User: The target is an acyl carrier protein from Bacteroidota: MERDELLEMAREEIFDKMHEFNYINNIEVIDDVREDSNLSSDLAMDIFDLLEVLMGIEEKMDIRIPDDVFGDKSVDELTVGIFVDMLYDWFKSK
The starting binder is a nanobody: EVQLVESGGGLVQPGGSLRLSCAASGRTFSDYKVGWFRQAPGKGRELVASISSDGGSTYYPDSVEGRFTISRDNAKRMVYLQMNSLRAEDTAVYYCAAYRAGGGIGTGFYWGQGTQVTVSS

Predicted complex (target, then binder):
């Protein structure tokens, strides 16, 4: 799997999850989910929203992503790009 | 650190009801947001309800909205999932999970072992 493919999958999962809550987060189209978007301050995601996104990626790839991939980072420390980089690094290391 | 144990699963007919319990042990349960997740065979886990640490905010996806109700009793260290109008597609293992506000993603999250719910005629 290429990083660009993982990025687009992640953007789609984030959009699908967070579009439901557009009254809070102003996510109207997939282009609103940018690589530099902060998951918390820009996309209004909390930890359970992030878990839902991870679970969507697990299902699409038919894999199990360990809970500890992100270590001590909090949701407000992640952009879409950092989230994808950390997943991609884990995926390459398995 | 929190340990979670689910109970209340079982076999039920379509249209029936079950109440799941999540018993917590360990420190400061009142600091944790709690969610119920489910996993059907061959599928990923999905969130079916969550509740804020003080119980003031709840969330449900459309698939269960109006049928499932999450609640908590912080004095007893319990979270409950009342499931009504059950359907065959609700068949899954149900897990509770707890997350401490301000914790890291990989270090602040705890899962129970799961309880089986089977909806079958």
């Amino acid at each position: 799997m290429e990083r660009d493919e993982l990025l687009e999958m992640a953007r789609e999962e984030i959009f699908d999850k967070m579009h439901e809550f557009n009254y809070i987060n102003n996510i109207e189209v997939i282009d609103d989910v940018r690589e530099d978007s902060n998951l918390s301050s820009d996309l209004a995601m909390d930890i359970f929203d992030l878990l839902e996104v991870l679970m969507g990626i697990e299902e699409k790839m038919d894999i199990r992503i360990p809970d500890d991939v992100f270590g001590d980072k909090s949701v407000d420390e992640l952009t879409v790009g950092i989230f994808v980089d950390m997943l991609y690094d884990w995926f390459k290391s398995k | 650190e929190v340990q979670l144990v689910e109970s209340g699963g079982g076999l039920v007919q379509p249209g029936g009801s079950l109440r799941l319990s999540c018993a917590a042990s360990g420190r400061t349960f009142s600091d944790y947001k709690v969610g119920w997740f489910r996993q059907a065979p061959g599928k990923g886990r999905e969130l079916v309800a969550s509740i804020s640490s003080d119980g003031g905010s709840t969330y449900y996806p459309d698939s269960v909205e109006g049928r499932f109700t999450i609640s908590r009793d912080n004095a007893k260290r319990m979270v409950y999932l009342q499931m009504n109008s059950l359907r065959a597609e609700d068949t899954a293992v149900y897990y509770c999970a707890a997350y401490r506000a301000g914790g890291g993603i990989g270090t602040g999250f705890y899962w129970g072992q799961g309880t089986q719910v089977t909806v079958s005629s």
Where do they meet?

Expert: The site centres on the target's hydrophobic helical residues I47, F48, L51 and M55, with acidic D46 and D67 and the G71–S74 loop nearby. The binder's K33 forms a salt bridge with target D46, its framework covers target F48, and its CDR3 reaches target I47 and the loop. Numbering is sequential along each chain. Structures and outcomes alike come from computer prediction, with nothing measured in a lab.

User: Can the binder mutant I105→M out-bind the starting design?

Expert: No, a tie is predicted, so the start remains the baseline. In CDR3, methionine still touches target I47, L50 and F70 and keeps the backbone hydrogen bond to K73. It loses packing against target K73, S74, V75 and L78, apparently at little cost.

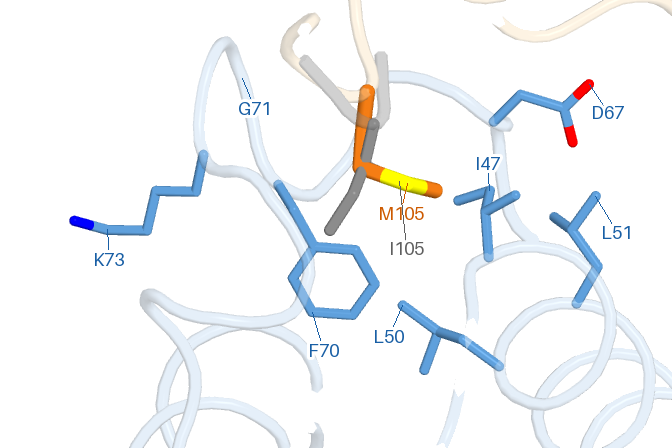
I105→M is shown with the old side chain gray, the new one orange and target residues, including I47, L50, F70 and K73, blue. In every panel, a dashed line is a polar contact in that particular model; the description keeps to bonds found in a majority of the models.

User: Would A97→V be worth keeping?

Expert: Yes, predicted binding improves, and this becomes the baseline. Both side chains at this CDR3 position only graze target F48, so the contacts don't explain the gain.

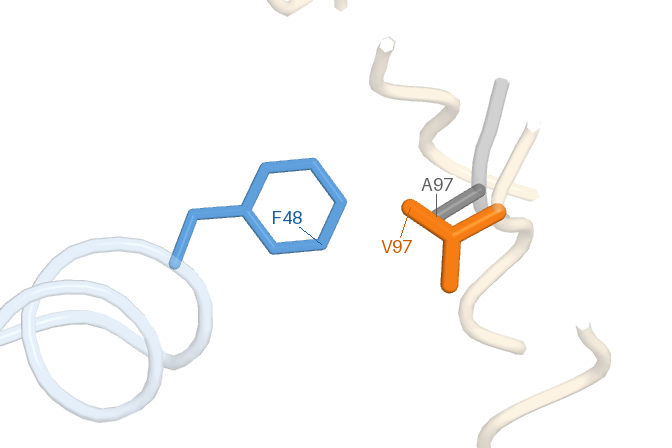
A97→V is shown beside target F48.

User: Explain what V97→I does to binding.

Expert: It leaves predicted binding about unchanged. The longer isoleucine rests against target F48, which valine only brushes, but the closer contact brings no clear benefit. Valine stays.

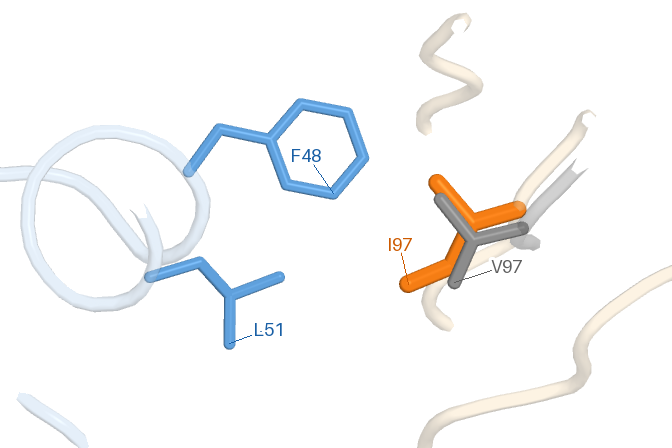
V97→I is shown with target F48 and L51.

User: Can S50→F beat the baseline?

Expert: No, it is predicted to fall short. Serine in CDR2 lies against target F48, whereas phenylalanine finds no stable contact. The salt bridge from binder K33 to target D46 also disappears, which may account for the decline.

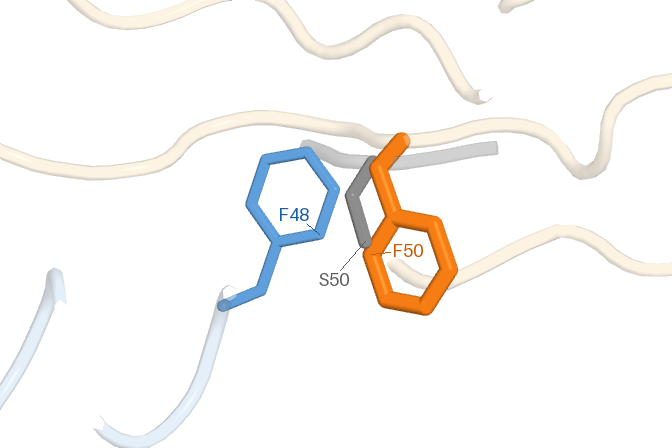
S50→F is shown near target F48.

User: If I105→Q were adopted, would it help?

Expert: Not especially; predicted binding barely changes, and isoleucine stays. Polar glutamine gives up all of isoleucine's steady contacts, and binder G106 loses its backbone bond to target G71. New contacts may compensate: binder F37 and Y99 meet target F48, and binder L47 makes a backbone hydrogen bond to target E52.

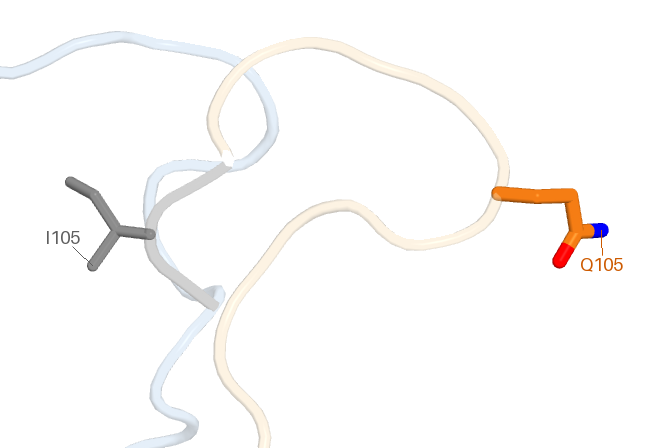
I105→Q is shown with the old binder laid onto the new pose and no target residue near enough to draw.

User: What does G106→L do to binding?

Expert: Modelled binding stays about level, so glycine remains. Leucine trades this CDR3 position's backbone bond to target G71 for packing against L54, D67 and F70. Binder Y99 and T107 gain contacts, while losses include binder W111's hydrogen bond to target D67. These changes plausibly cancel out.

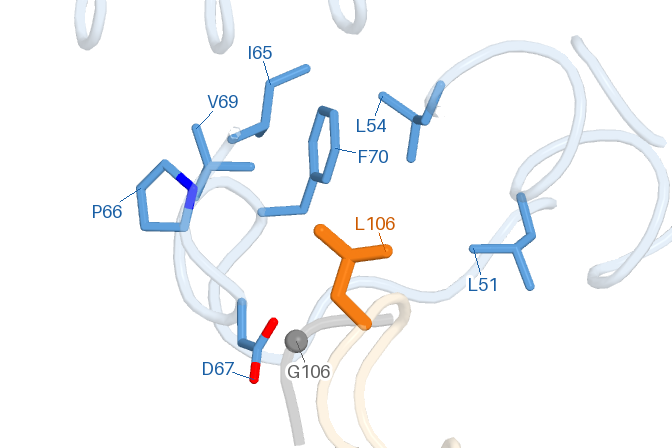
G106→L is shown among target residues including L54, D67 and F70.

User: Can the V34→A mutant out-bind the baseline?

Expert: No, it ties in the prediction and is set aside. Either residue at this CDR1 position makes only glancing contact with target F48, so trimming it changes little at the interface.

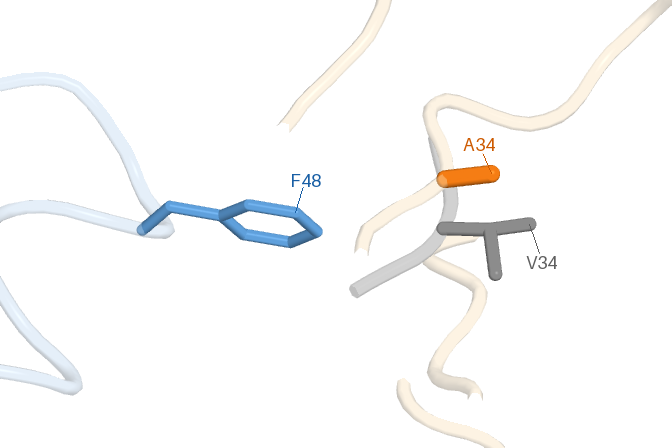
V34→A is shown with target F48.

User: Would F109→L be worth adopting?

Expert: Yes, predicted binding improves greatly, and it joins V97 in the baseline. This CDR3 residue keeps target I47 and L51 but exchanges F48 for D67, while binder F37 gains contact with target F48. A smaller, branched hydrophobic side chain may fit here better than a rigid ring.

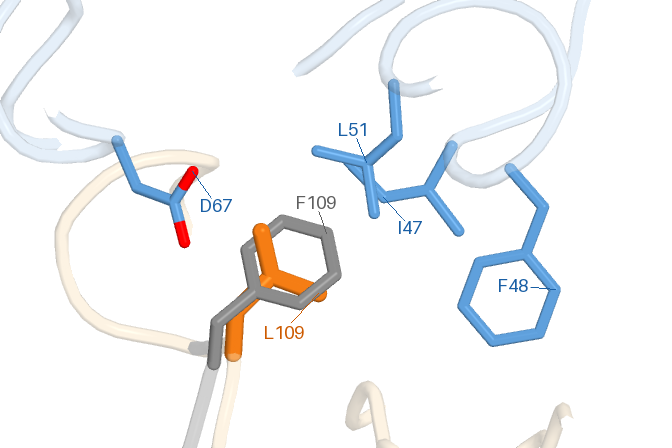
F109→L is shown with target I47, F48, L51 and D67.

User: Explain how L109→S affects binding.

Expert: It severely impairs predicted binding. Leucine sits against target I47, L51 and D67, whereas serine scarcely reaches I47. It is probably too short and polar to cover this patch.

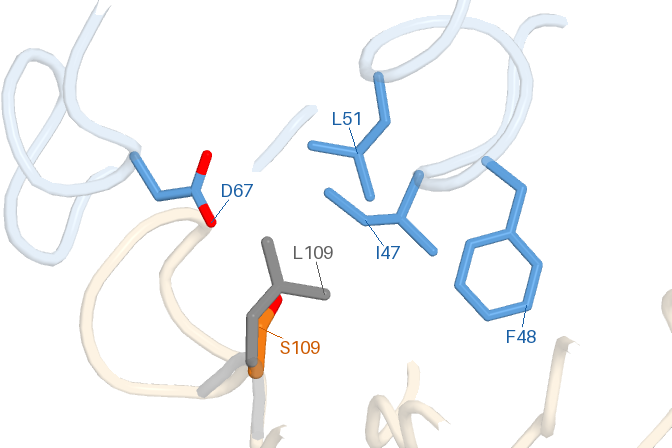
L109→S is shown with target I47, F48, L51 and D67.

User: Can I105→H outdo the baseline?

Expert: No, it is predicted to fall far short. Histidine merely skims target D72, losing isoleucine's backbone bond to K73 and its packing with residues including I47, L50, F70 and V75. Glutamine loses these too yet ties on an earlier baseline, so their loss alone is an incomplete explanation.

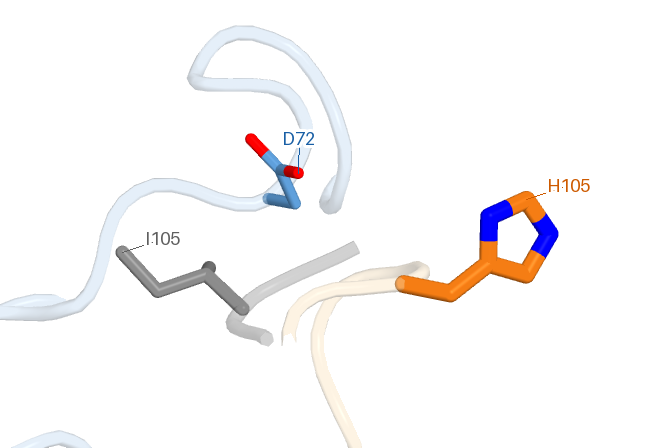
I105→H is shown near target D72, with the old binder laid onto the new pose.

User: Would G35→A be worth keeping?

Expert: Yes, computed binding improves, so the baseline takes it on. Glycine in CDR1 hardly reaches target F48, but alanine settles against it, while binder F37 and L47 lose their contacts with that ring. The added methyl group may fill a small gap.

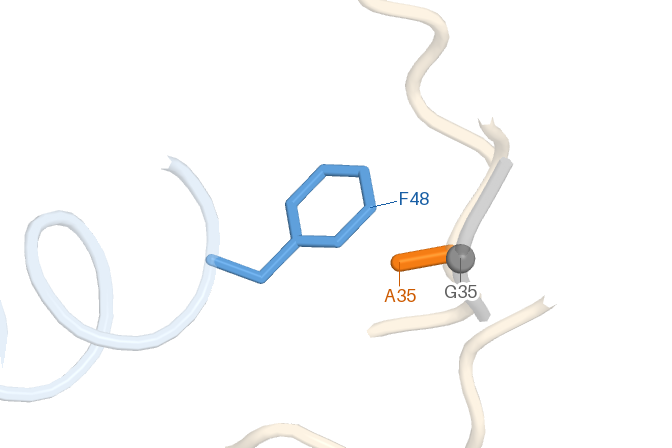
G35→A is shown beside target F48.

User: What does the mutation G106→R do?

Expert: It impairs predicted binding. Arginine keeps the backbone bond to target G71, touches D68 and G71, and adds a salt bridge to D72. However, binder T107 loses its backbone bond to target G71, and binder W111 leaves target L51. Those losses may outweigh the new charge pair.

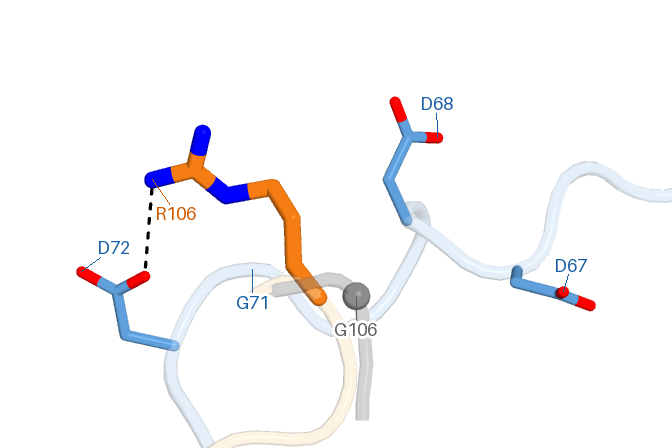
G106→R is shown with target D67, D68, G71 and D72.

User: Can the L109→Y mutant out-bind the baseline?

Expert: No, its predicted binding is far weaker. Tyrosine retains target I47, L51 and D67 and adds a hydrogen bond to D67. Yet binder R45, T107 and W111 lose contacts with target R64, G71 and L51 respectively, suggesting that the bulky ring disturbs the surrounding fit.

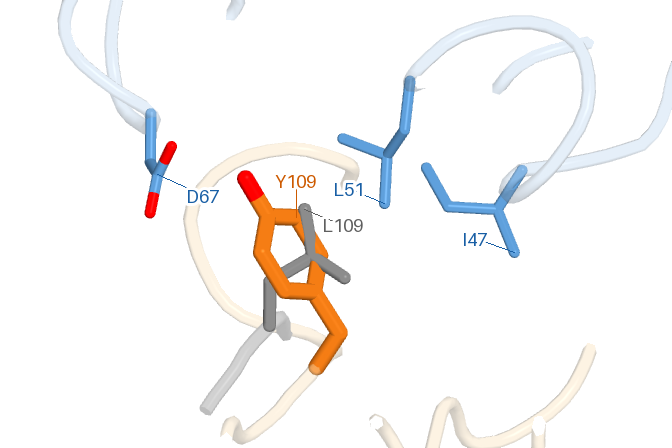
L109→Y is shown with target I47, L51 and D67.

User: With A35 now in the binder, would I105→H be worth adopting?

Expert: No, predicted binding again declines sharply. Histidine holds no lasting target contact, forfeiting isoleucine's hydrophobic packing and its backbone bond to target K73. Both baselines carrying L109 may depend on this anchor more than the earlier one does.

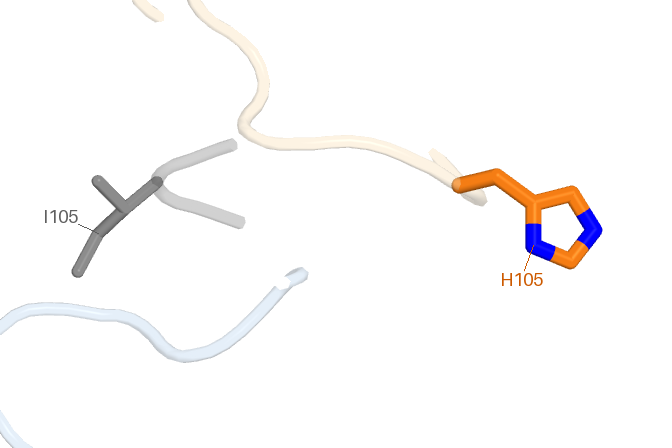
I105→H is shown with the old binder overlaid on the new pose and no target residue within drawing range.

User: Explain what L109→H does to binding.

Expert: It greatly weakens modelled binding. Histidine keeps target L51 and D67 but loses I47, while binder R45 and W111 lose packing with target R64 and L51. A polar ring seems a poor substitute for leucine on this largely nonpolar surface.

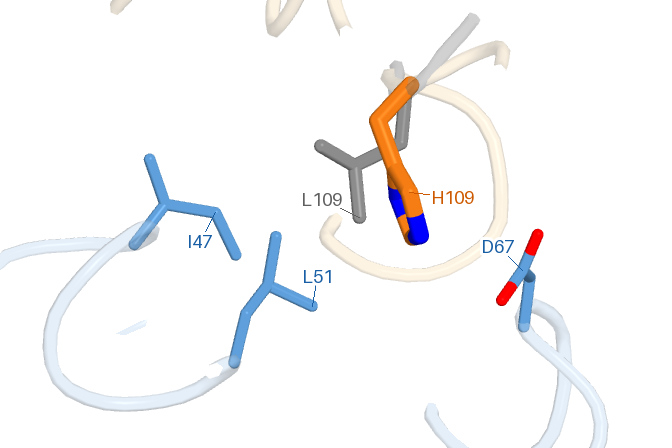
L109→H is shown with target I47, L51 and D67.

User: Can S50→W beat the baseline?

Expert: No, the prediction is a tie, and serine stays. Tryptophan contacts target F48 as serine does, and binder K33 keeps its salt bridge. Size alone therefore seems not to explain phenylalanine's decline, though the baselines differ.

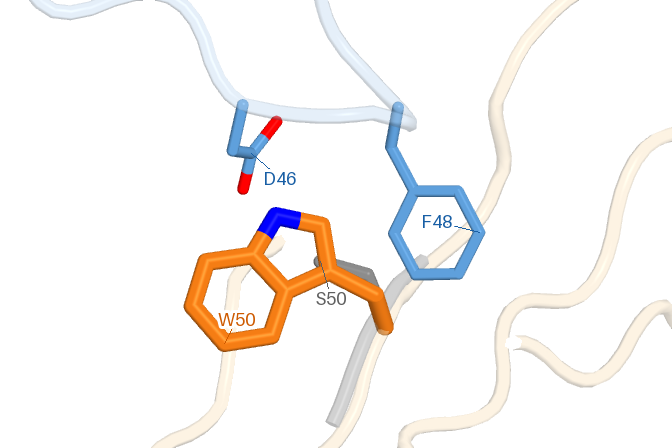
S50→W is shown with target D46 and F48.

User: Would A35→N be worth keeping?

Expert: No, predicted binding drops steeply. Asparagine still meets target F48, but binder S50 loses that ring and binder W111 loses target L51. The space that accepts a methyl group may be too tight or too nonpolar for an amide.

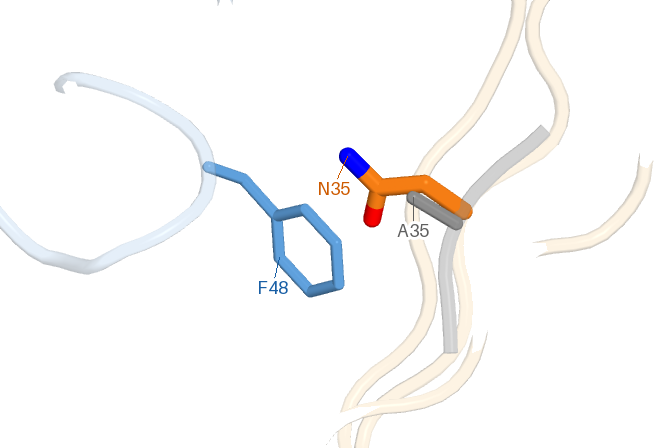
A35→N is shown beside target F48.

User: Which design comes out best overall?

Expert: The nanobody carrying G35→A, A97→V and F109→L has a confidently modelled interface and is predicted to bind far better than the start.
Its sequence is: EVQLVESGGGLVQPGGSLRLSCAASGRTFSDYKVAWFRQAPGKGRELVASISSDGGSTYYPDSVEGRFTISRDNAKRMVYLQMNSLRAEDTAVYYCVAYRAGGGIGTGLYWGQGTQVTVSS

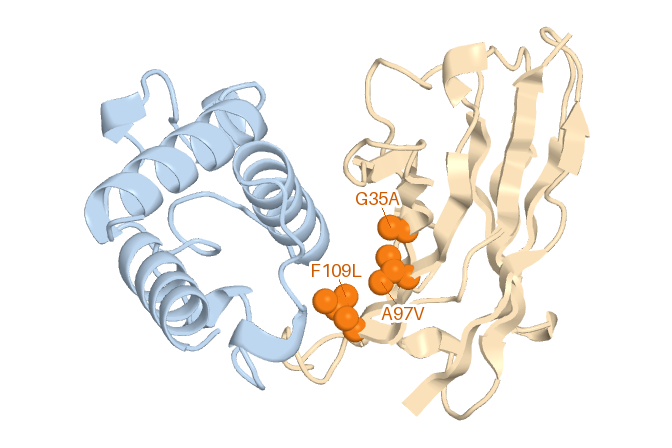
The final complex is shown with the target pale blue, the binder pale orange and the side chains that differ from the start as orange spheres.

User: What does this target want from a binder?

Expert: The predictions favor closely fitting aliphatic side chains: leucine at binder 109 against target I47 and L51, alanine at binder 35 against target F48, and valine or isoleucine nearby at binder 97. Isoleucine at binder 105 spans target I47, L50, F70 and V75, although methionine and glutamine tie with it on earlier baselines.

Around that core, the final model pairs binder K33 and R45 with target D46 and E58. Binder F37 and W111 cover target L51 and M55, with the tryptophan also hydrogen bonding to target D67. None of those four binder residues is mutated here, so their importance is inferred from contacts. The backbones of binder G106 and T107 hold target G71.

The predictions disfavor serine or aromatic rings at binder 109, asparagine at 35, histidine at 105, arginine at 106 and phenylalanine at 50. They also favor preserving the surrounding fit over adding a salt bridge or hydrogen bond that costs other contacts.